Scientist: The target is a carrier domain-containing protein from Jeongeupia: MDAVKTPSGQADNDQWELDEGIARFLGIVPNGGTFRLADVRQKAAAELKHLGDEIGGHFDAMDVHIPPAVQLSGGEAGEIVVTSEHAAKEAIEARLNADTRVLKMFKEVELLYEILRKAELRDTDRFKNQHFNLGLTSLGSIAFFTER

The starting minibinder is: GKSMLEILQEIKDATRKAMKISLKALQSPWMEFLAAVQKLRKKAKGDEIIYLIDLNDIFSKVGDIASKKLTPKEFGEAMLKILDELEEVIKEFQ

Modelled complex:
């Protein structure tokens, strides 16, 4: 199954070079100048859970109920935007954007999942039209991509 | 807690209500659906290899819905069809 994803045939598709600034921001220490996608997947899943727990704490403090699920995206200025219907949209945005720790965590999770998505779509040019979304659901947090 | 069958039924109920309203209303049951699918994929990989093949076909159909320009009714009907298929797979292995 996974061998089909490599029409380029490069074994180093499991090893990636990161921009130095991005690697430093994410706290990723390359082994021999590269990193493995499996390690990125593990870190992305762990950071997604941590971010979801932090946002969940804010929702609990605000008495925000799920369902309905909440979809979050990054705005042009680096802010968090609620991009789904929710009665508390403006309050959620105000609360989360006032928390610089959550903003950093959101960006970290976004970058990790963008690395994974770019790898998944590497034999296409579809990634240029993709953007990251975070869903807060009754079953936990999910990361997914939609087209611009 | 709730069983996966109970969760899927709640998602179906929410989908039926939202598909009569708008694509925006469908965002919530869609996200709950994606979370349920992800949870089932993790379980299939770790615990119950027997039904993995049936689930792979269903997971492909989830991606197809996301790539199409559908009306709220068409979107909801596609979701409900996949939810019914998931329920049948789960019932076979209880």
């Amino acid at each position: 199954m996974d061998a089909v994803k490599t029409p380029s045939g490069q074994a180093d598709n499991d090893q990636w070079e990161l921009d130095e600034g991005i690697a430093r921001f994410l706290g990723i220490v390359p082994n021999g100048g590269t990193f493995r996608l499996a390690d990125v997947r593990q870190k992305a899943a762990a950071e997604l859970k941590h971010l979801g727990d932090e946002i969940g704490g804010h929702f609990d403090a605000m008495d925000v109920h799920i369902p309905p699920a909440v979809q979050l995206s990054g705005g042009e200025a680096g802010e968090i935007v609620v991009t789904s219907e929710h009665a508390a949209k403006e309050a959620i945005e105000a609360r989360l954007n006032a928390d610089t720790r959550v903003l950093k965590m959101f960006k970290e999770v976004e970058l990790l999942y963008e690395i994974l998505r770019k790898a998944e779509l590497r034999d296409t040019d579809r990634f240029k039209n993709q953007h990251f979304n975070l869903g807060l659901t009754s079953l936990g947090s999910i990361a997914f991509f939609t087209e611009r | 807690g709730k069983s996966m069958l109970e969760i899927l039924q709640e998602i179906k109920d929410a989908t039926r209500k939202a598909m009569k309203i708008s694509l925006k209303a469908l965002q919530s049951p869609w996200m709950e659906f994606l979370a349920a699918v992800q949870k089932l994929r993790k379980k299939a990989k770790g615990d119950e290899i027997i039904y993995l093949i049936d689930l792979n076909d269903i997971f492909s159909k989830v991606g197809d819905i996301a790539s199409k320009k559908l009306t709220p009714k068409e979107f909801g009907e596609a979701m409900l069809k996949i939810l019914d298929e998931l329920e049948e797979v789960i019932k076979e292995f209880q």

Colleague: All structures and binding effects here are computed predictions, not laboratory measurements.

Scientist: Take A25R, M31Y and A35W. Binder Ala25 grazes target Glu85, Met31 lies against target Ala69, Val70, Gln71, Ile142 and Phe144, and Ala35 against target Thr137 and Leu139. How does this mutant bind compared with the start?

Colleague: Far more weakly, by prediction, and no reliable pose emerges. The larger side chains may crowd a close fit.

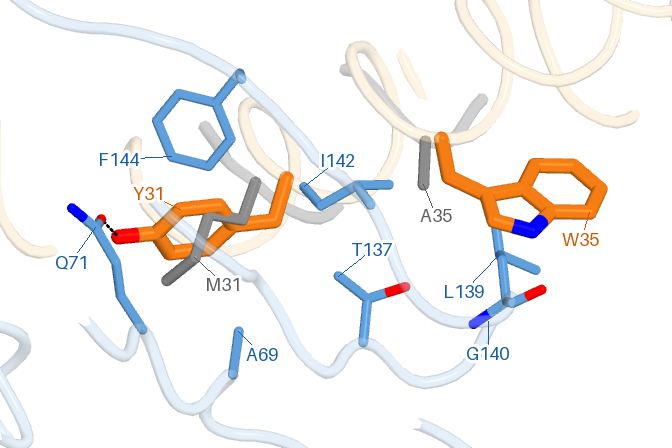
M31Y and A35W near target Ala69, Phe144 and Leu139, with old side chains gray, new ones orange and target residues blue. In every panel, a dashed line is a polar contact in that particular model; only those that persist from model to model count as bonds in the text.

Scientist: Consider E32D, A35R and Q38R. Binder Glu32 rests on target Thr137 and Ser138, hydrogen-bonding to the latter's side chain and backbone, while Gln38 brushes target Ser141 and Ile142. Which way does affinity move?

Colleague: Sharply downward in the prediction, with no dependable pose. Aspartate may be too short for those bonds, and arginine too bulky for position 35.

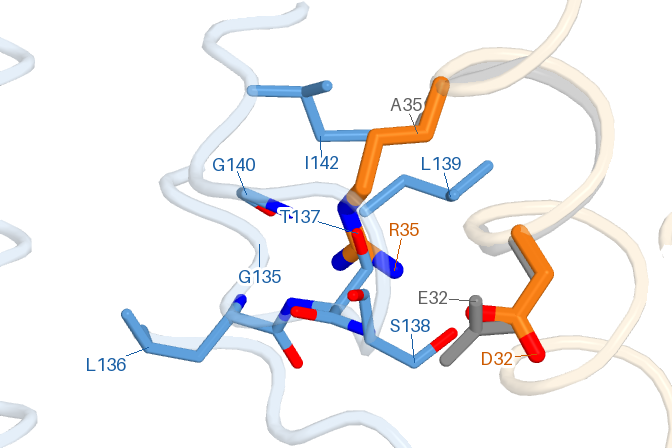
E32D and A35R laid onto the earlier pose, near target Thr137, Ser138 and Leu139.

Scientist: Would you keep K24Y, A25G and M31L? Binder Lys24 and Ala25 lie by target Glu85, and Met31 covers the patch around target Val70.

Colleague: Drop them; predicted binding suffers badly and the pose is uncertain. Branched leucine may fit less well than flexible methionine, and glycine may loosen the helix.

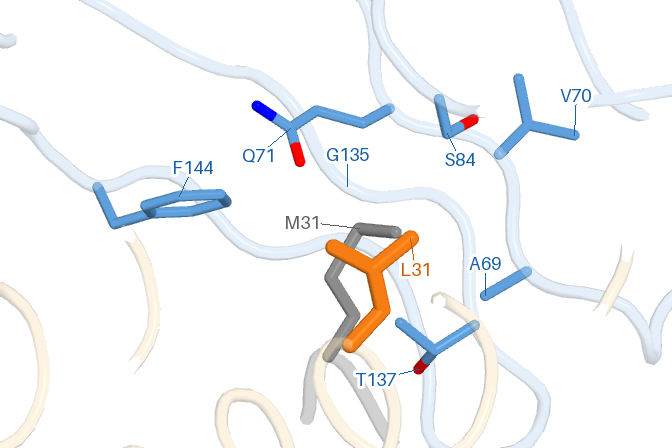
M31L near target Ala69, Val70, Gln71 and Phe144.

Scientist: Is Q27E with E32K better, worse or the same? Binder Gln27 hydrogen-bonds to target Thr83's backbone and touches Ser84, while Glu32 holds target Ser138.

Colleague: Much worse, as modelled. The binder docks differently, with its Glu27 on target Leu139 and its Lys32 lacking a steady partner. Losing both sets of hydrogen bonds plausibly frees it to move.

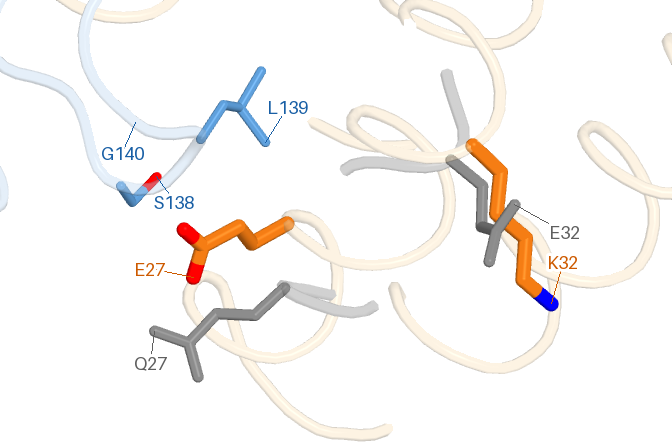
E32K and Q27E near target Ser138 and Leu139, with the old binder laid onto the new pose.

Scientist: Do I7V and D54A make a better binder? Binder Ile7 touches target Leu139, and Asp54 has no steady target contact.

Colleague: Yes, a better one by prediction, and it becomes the running best. Val7 still meets Leu139, and Ala54 stays off the target. Binder Trp30 gains target Phe144 and binder Gln38 settles on target Ile142, while Gln27 loses its Thr83 bond and Met31 its Ile142 contact. A small resettling may help, but the cause is unclear.

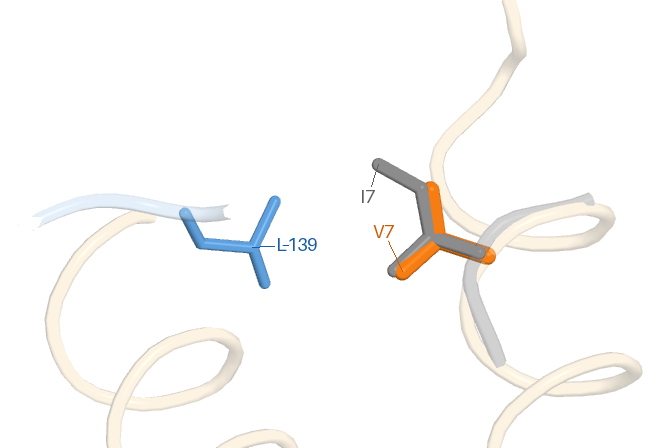
I7V beside target Leu139.

Scientist: Take Y51E, G63H and I90V, where none of the old residues steadily touches the target. How does this mutant compare with the running best?

Colleague: It is predicted to bind more tightly, so all three edits carry forward. Binder His63 lies against target Phe144 and Phe145 and hydrogen-bonds to the latter's backbone, while Glu51 and Val90 make no lasting contact. Histidine's flat, polar ring suits an aromatic stretch of strand with accessible backbone, making it the likeliest contributor, though it isn't tested alone.

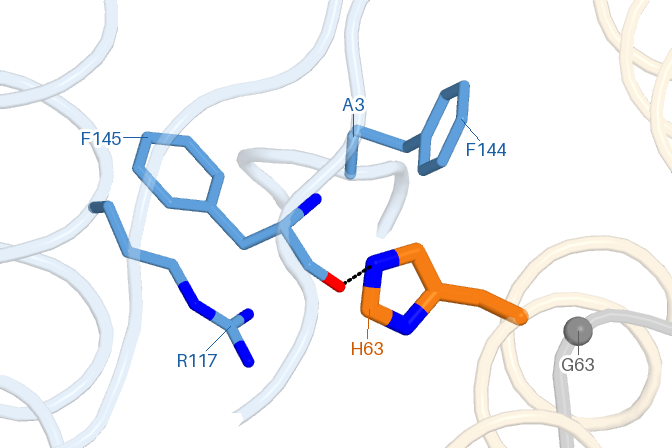
G63H near target Phe144 and Phe145.

Scientist: Where does affinity go with K24H, S28R, N56W and H63M? Binder Ser28 touches target Pro68 and bonds to Ala69's backbone. Binder Lys24 meets target Glu85, His63 the phenylalanines, and Asn56 nothing steadily.

Colleague: Steeply downward, as computed, leaving no trustworthy pose. Arginine may not fit serine's space, and methionine cannot readily replace histidine's hydrogen bond.

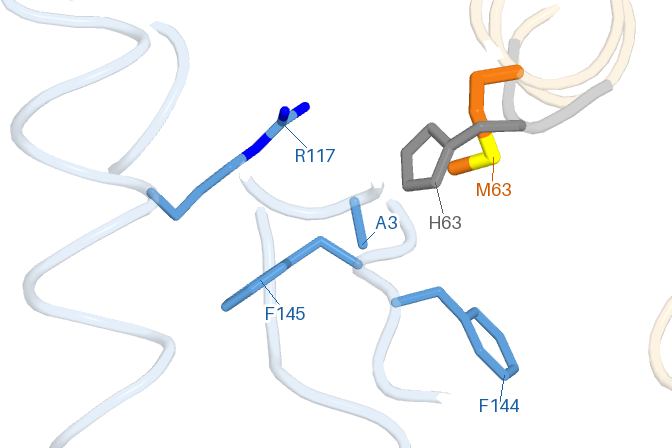
H63M laid onto the earlier pose, near target Phe144 and Phe145.

Scientist: Keep or drop R41I, N56A, F59L and H63Y? Binder Arg41 and Asn56 are off the interface, Phe59 rests on target Ile142, and His63 bonds to target Phe145.

Colleague: Drop them; predicted binding falls a long way. The pose shifts, bringing binder Lys24 onto target Ser84. Binder Leu59 loses Ile142, and Tyr63 only skims target Ala143 and Phe144, so helix 3 seems to lose its grip.

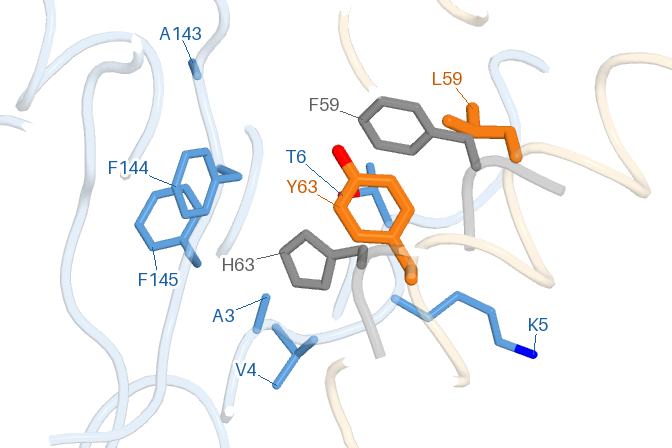
H63Y and F59L near target Ala143, Phe144 and Phe145.

Scientist: How does the mutant with K24S, E32D, R41F and N56S rate? Of the old residues, binder Lys24 contacts target Glu85, and Glu32 target Thr137 and Ser138.

Colleague: Far worse in the prediction, with no settled pose. Aspartate again keeps the charge but shortens the reach, which may matter, though the other edits could share the blame.

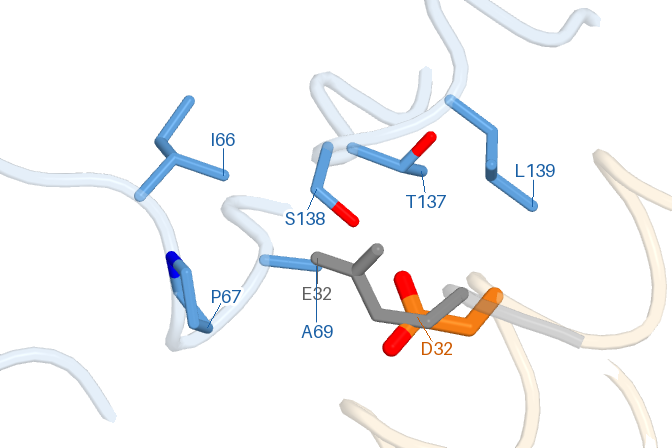
E32D near target Thr137, Ser138 and Leu139.

Scientist: Binder Lys24 leans on target Glu85, and Ala25 just reaches it. Do K24Y and A25N beat the running best?

Colleague: No, the predicted binding is poorer. Tyr24 spreads over target Thr83, Ser84 and Glu85 and bonds to Ser84's backbone, while Asn25 still grazes Glu85. Binder Glu32 gains target Ala69, but His63 loses target Phe144. That loss, or removing a positive charge beside Glu85, may outweigh the gains.

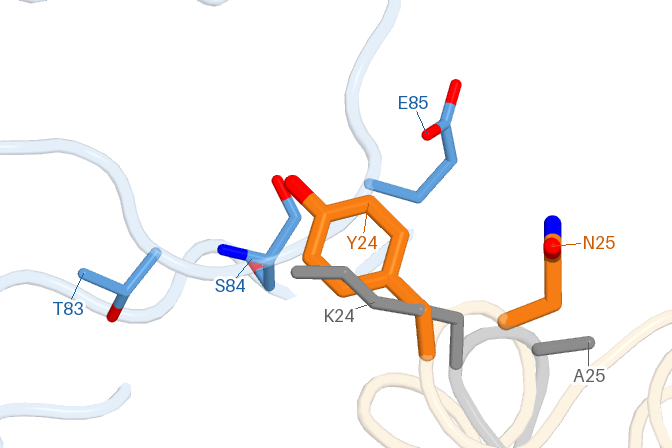
K24Y and A25N near target Thr83, Ser84 and Glu85.

Scientist: Consider K39V, E48Q, A78E and F93M, all at positions without steady target contact. How does this mutant bind?

Colleague: More tightly than the running best, by prediction, and it takes over. Binder Val39 brushes target Leu139, Gln27 regains its bond to target Thr83's backbone, and the other edited residues stay clear. These modest changes don't fully explain the gain.

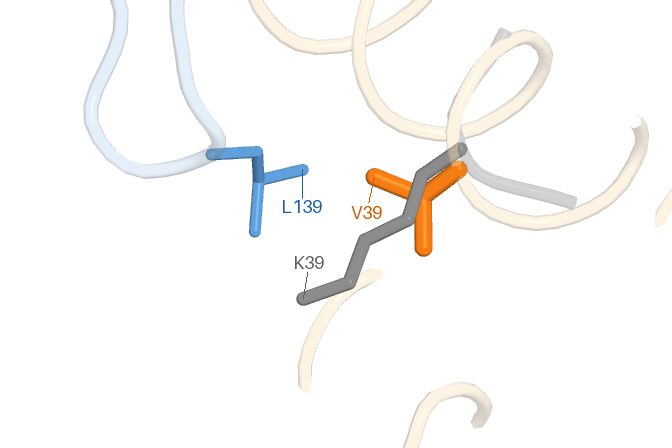
K39V beside target Leu139.

Scientist: Which way does affinity move with K24E, M31S, A35M and Q38Y? Binder Lys24 now bonds to target Thr83's backbone as well as touching Glu85. Binder Met31 covers the Val70 patch, Ala35 faces target Thr137 and Leu139, and Gln38 target Ile142.

Colleague: Far downward in the modelling, and no convincing pose forms. Serine probably leaves the patch unfilled, methionine may crowd position 35, and glutamate could repel Glu85.

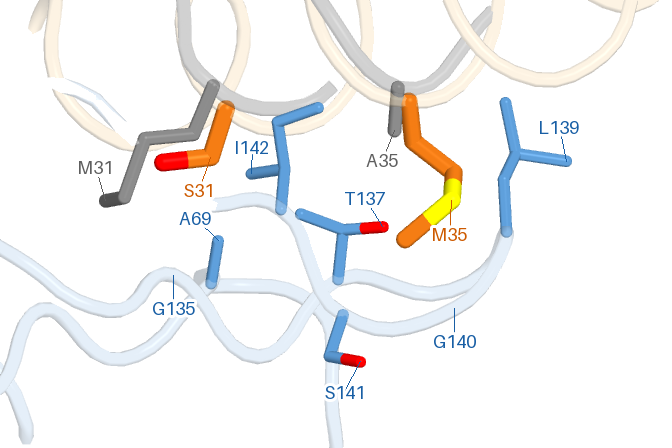
M31S and A35M laid onto the earlier pose, near target Ala69, Thr137 and Leu139.

Scientist: Would you keep Q38K, F59L and H63F? Binder Gln38 and Phe59 both touch target Ile142, and His63 holds target Phe144 and Phe145.

Colleague: Drop them; predicted binding suffers heavily. In a different pose, binder Lys38 loses contact, Leu59 only skims target Ile142 through Phe144, and Phe63 takes the patch around target Val70 that Met31 occupied. A ring unable to hydrogen-bond may prefer that greasy site.

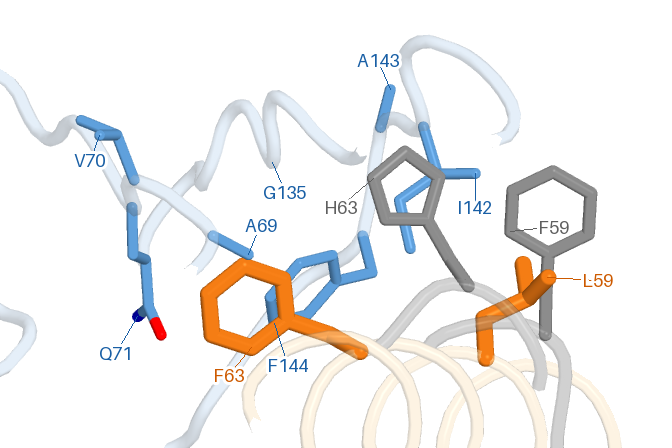
H63F and F59L near target Val70, Ile142 and Phe144, with the old binder laid onto the new pose.

Scientist: Are V7Y, K24I and E32A better, worse or the same? Binder Val7 touches target Leu139, Lys24 bonds to target Thr83, and Glu32 to target Ser138.

Colleague: Worse, as computed. Binder Tyr7 keeps Leu139 and Ile24 touches target Glu85, but Ala32 only grazes target Thr137 and Leu139. The bonds to Ser138 and Thr83 disappear, including Gln27's, which likely explains the decline.

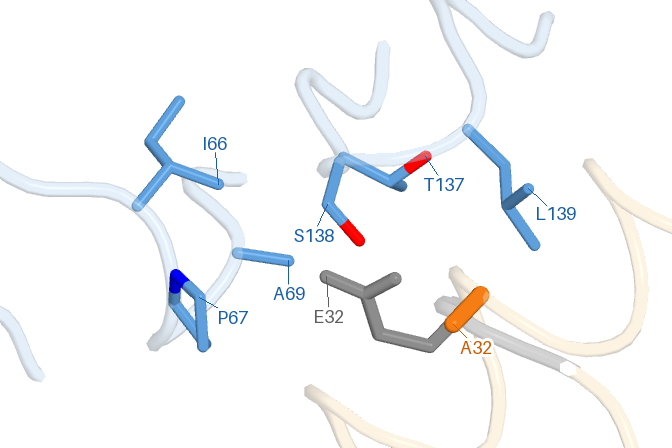
E32A near target Thr137, Ser138 and Leu139.

Scientist: Do A25K, E32R, H63V and S67D improve on the running best? Binder Ala25 and Ser67 graze target Glu85 and Glu147 respectively, while Glu32 bonds to target Ser138 and His63 to target Phe145.

Colleague: No, this is predicted to be a far poorer binder. Binder Lys25 forms a salt bridge with Glu85 as Lys24 lets go. Arg32 bonds to Ser138 and touches target Leu139, but lacks the backbone bond, and Val63 hardly reaches the phenylalanines. Asp67 bonds to Glu147's backbone yet brings like charges together. The weakened anchors probably outweigh the additions.

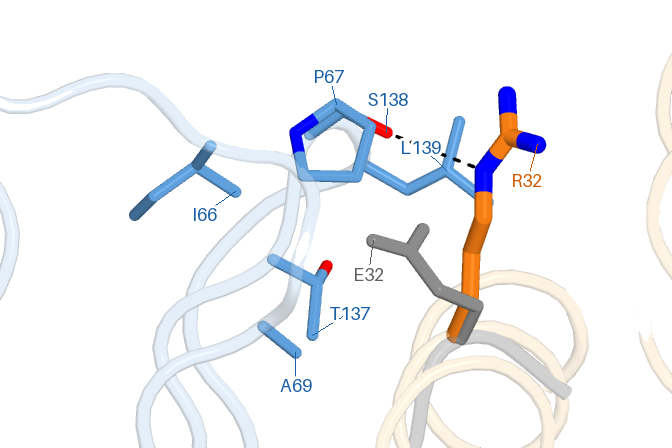
E32R near target Thr137, Ser138 and Leu139.

Scientist: Take W30R, A35G and A36I. Binder Trp30 lies on target Phe144, Ala35 on target Thr137 and Leu139, and Ala36 just reaches Leu139. How does this mutant compare?

Colleague: Its predicted binding is much weaker. Binder Ile36 meets Leu139, Met31 regains target Ile142 and Gln38 bonds to target Ser141's backbone, but Arg30 and Gly35 only skim the surface. Binder Val7 and Phe59 lose their contacts, and Gln27 loses a bond to target Gln71. Removing the aromatic ring and alanine's methyl probably loosens the fit.

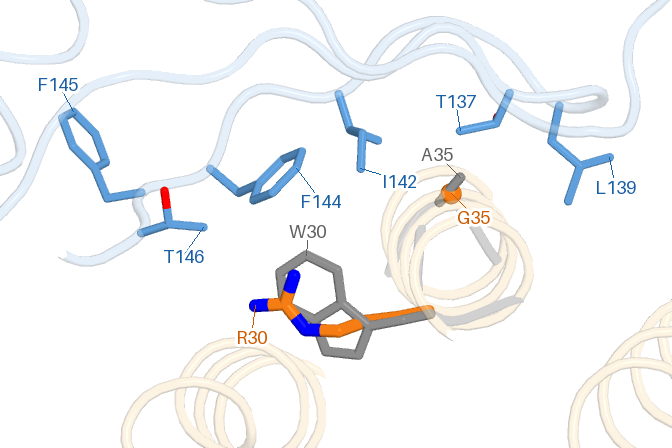
A35G and W30R near target Thr137, Leu139 and Phe144.

Scientist: Which design is best overall?

Colleague: The one carrying I7V, K39V, E48Q, Y51E, D54A, G63H, A78E, I90V and F93M. It is predicted to bind far better than the start, with a confidently modelled interface: GKSMLEVLQEIKDATRKAMKISLKALQSPWMEFLAAVQVLRKKAKGDQIIELIALNDIFSKVHDIASKKLTPKEFGEEMLKILDELEEVVKEMQ

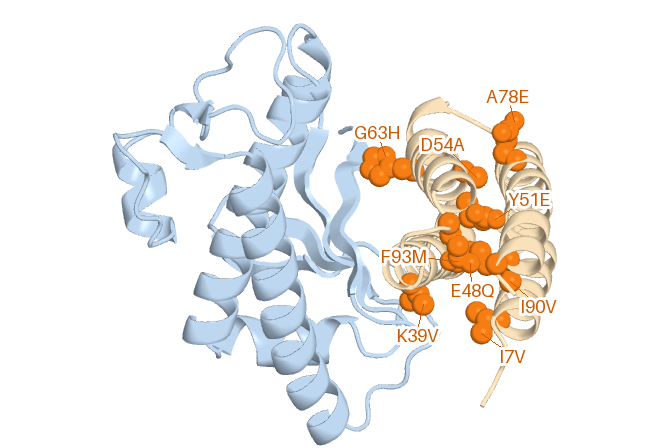
The final complex, with the target pale blue, the binder pale orange and side chains differing from the start as orange spheres.

Scientist: What does this target want from a binder?

Colleague: The predictions favor nonpolar packing on its strands, bordered by hydrogen bonds. Binder helix 2 carries most of the interface: flexible Met31 on target Ala69, Val70, Gln71 and Phe144, Trp30 and Leu34 on Phe144, and small Ala35 against target Thr137 and Leu139, with Val7 from helix 1 alongside. Around them, binder Glu32 reaches target Ser138, Ser28 bonds to target Ala69, and Lys24 and Gln27 to target Thr83. Binder Gln38 and Phe59 cover target Ile142, and His63 offers a polar ring to target Phe144 and Phe145.

They disfavor replacing binder Met31 or His63, shortening Glu32 or reversing its charge, enlarging Ala35 or removing its methyl, and losing Lys24. Because edits always come in groups, each preference is an inference, and added contacts alone don't ensure better predicted binding.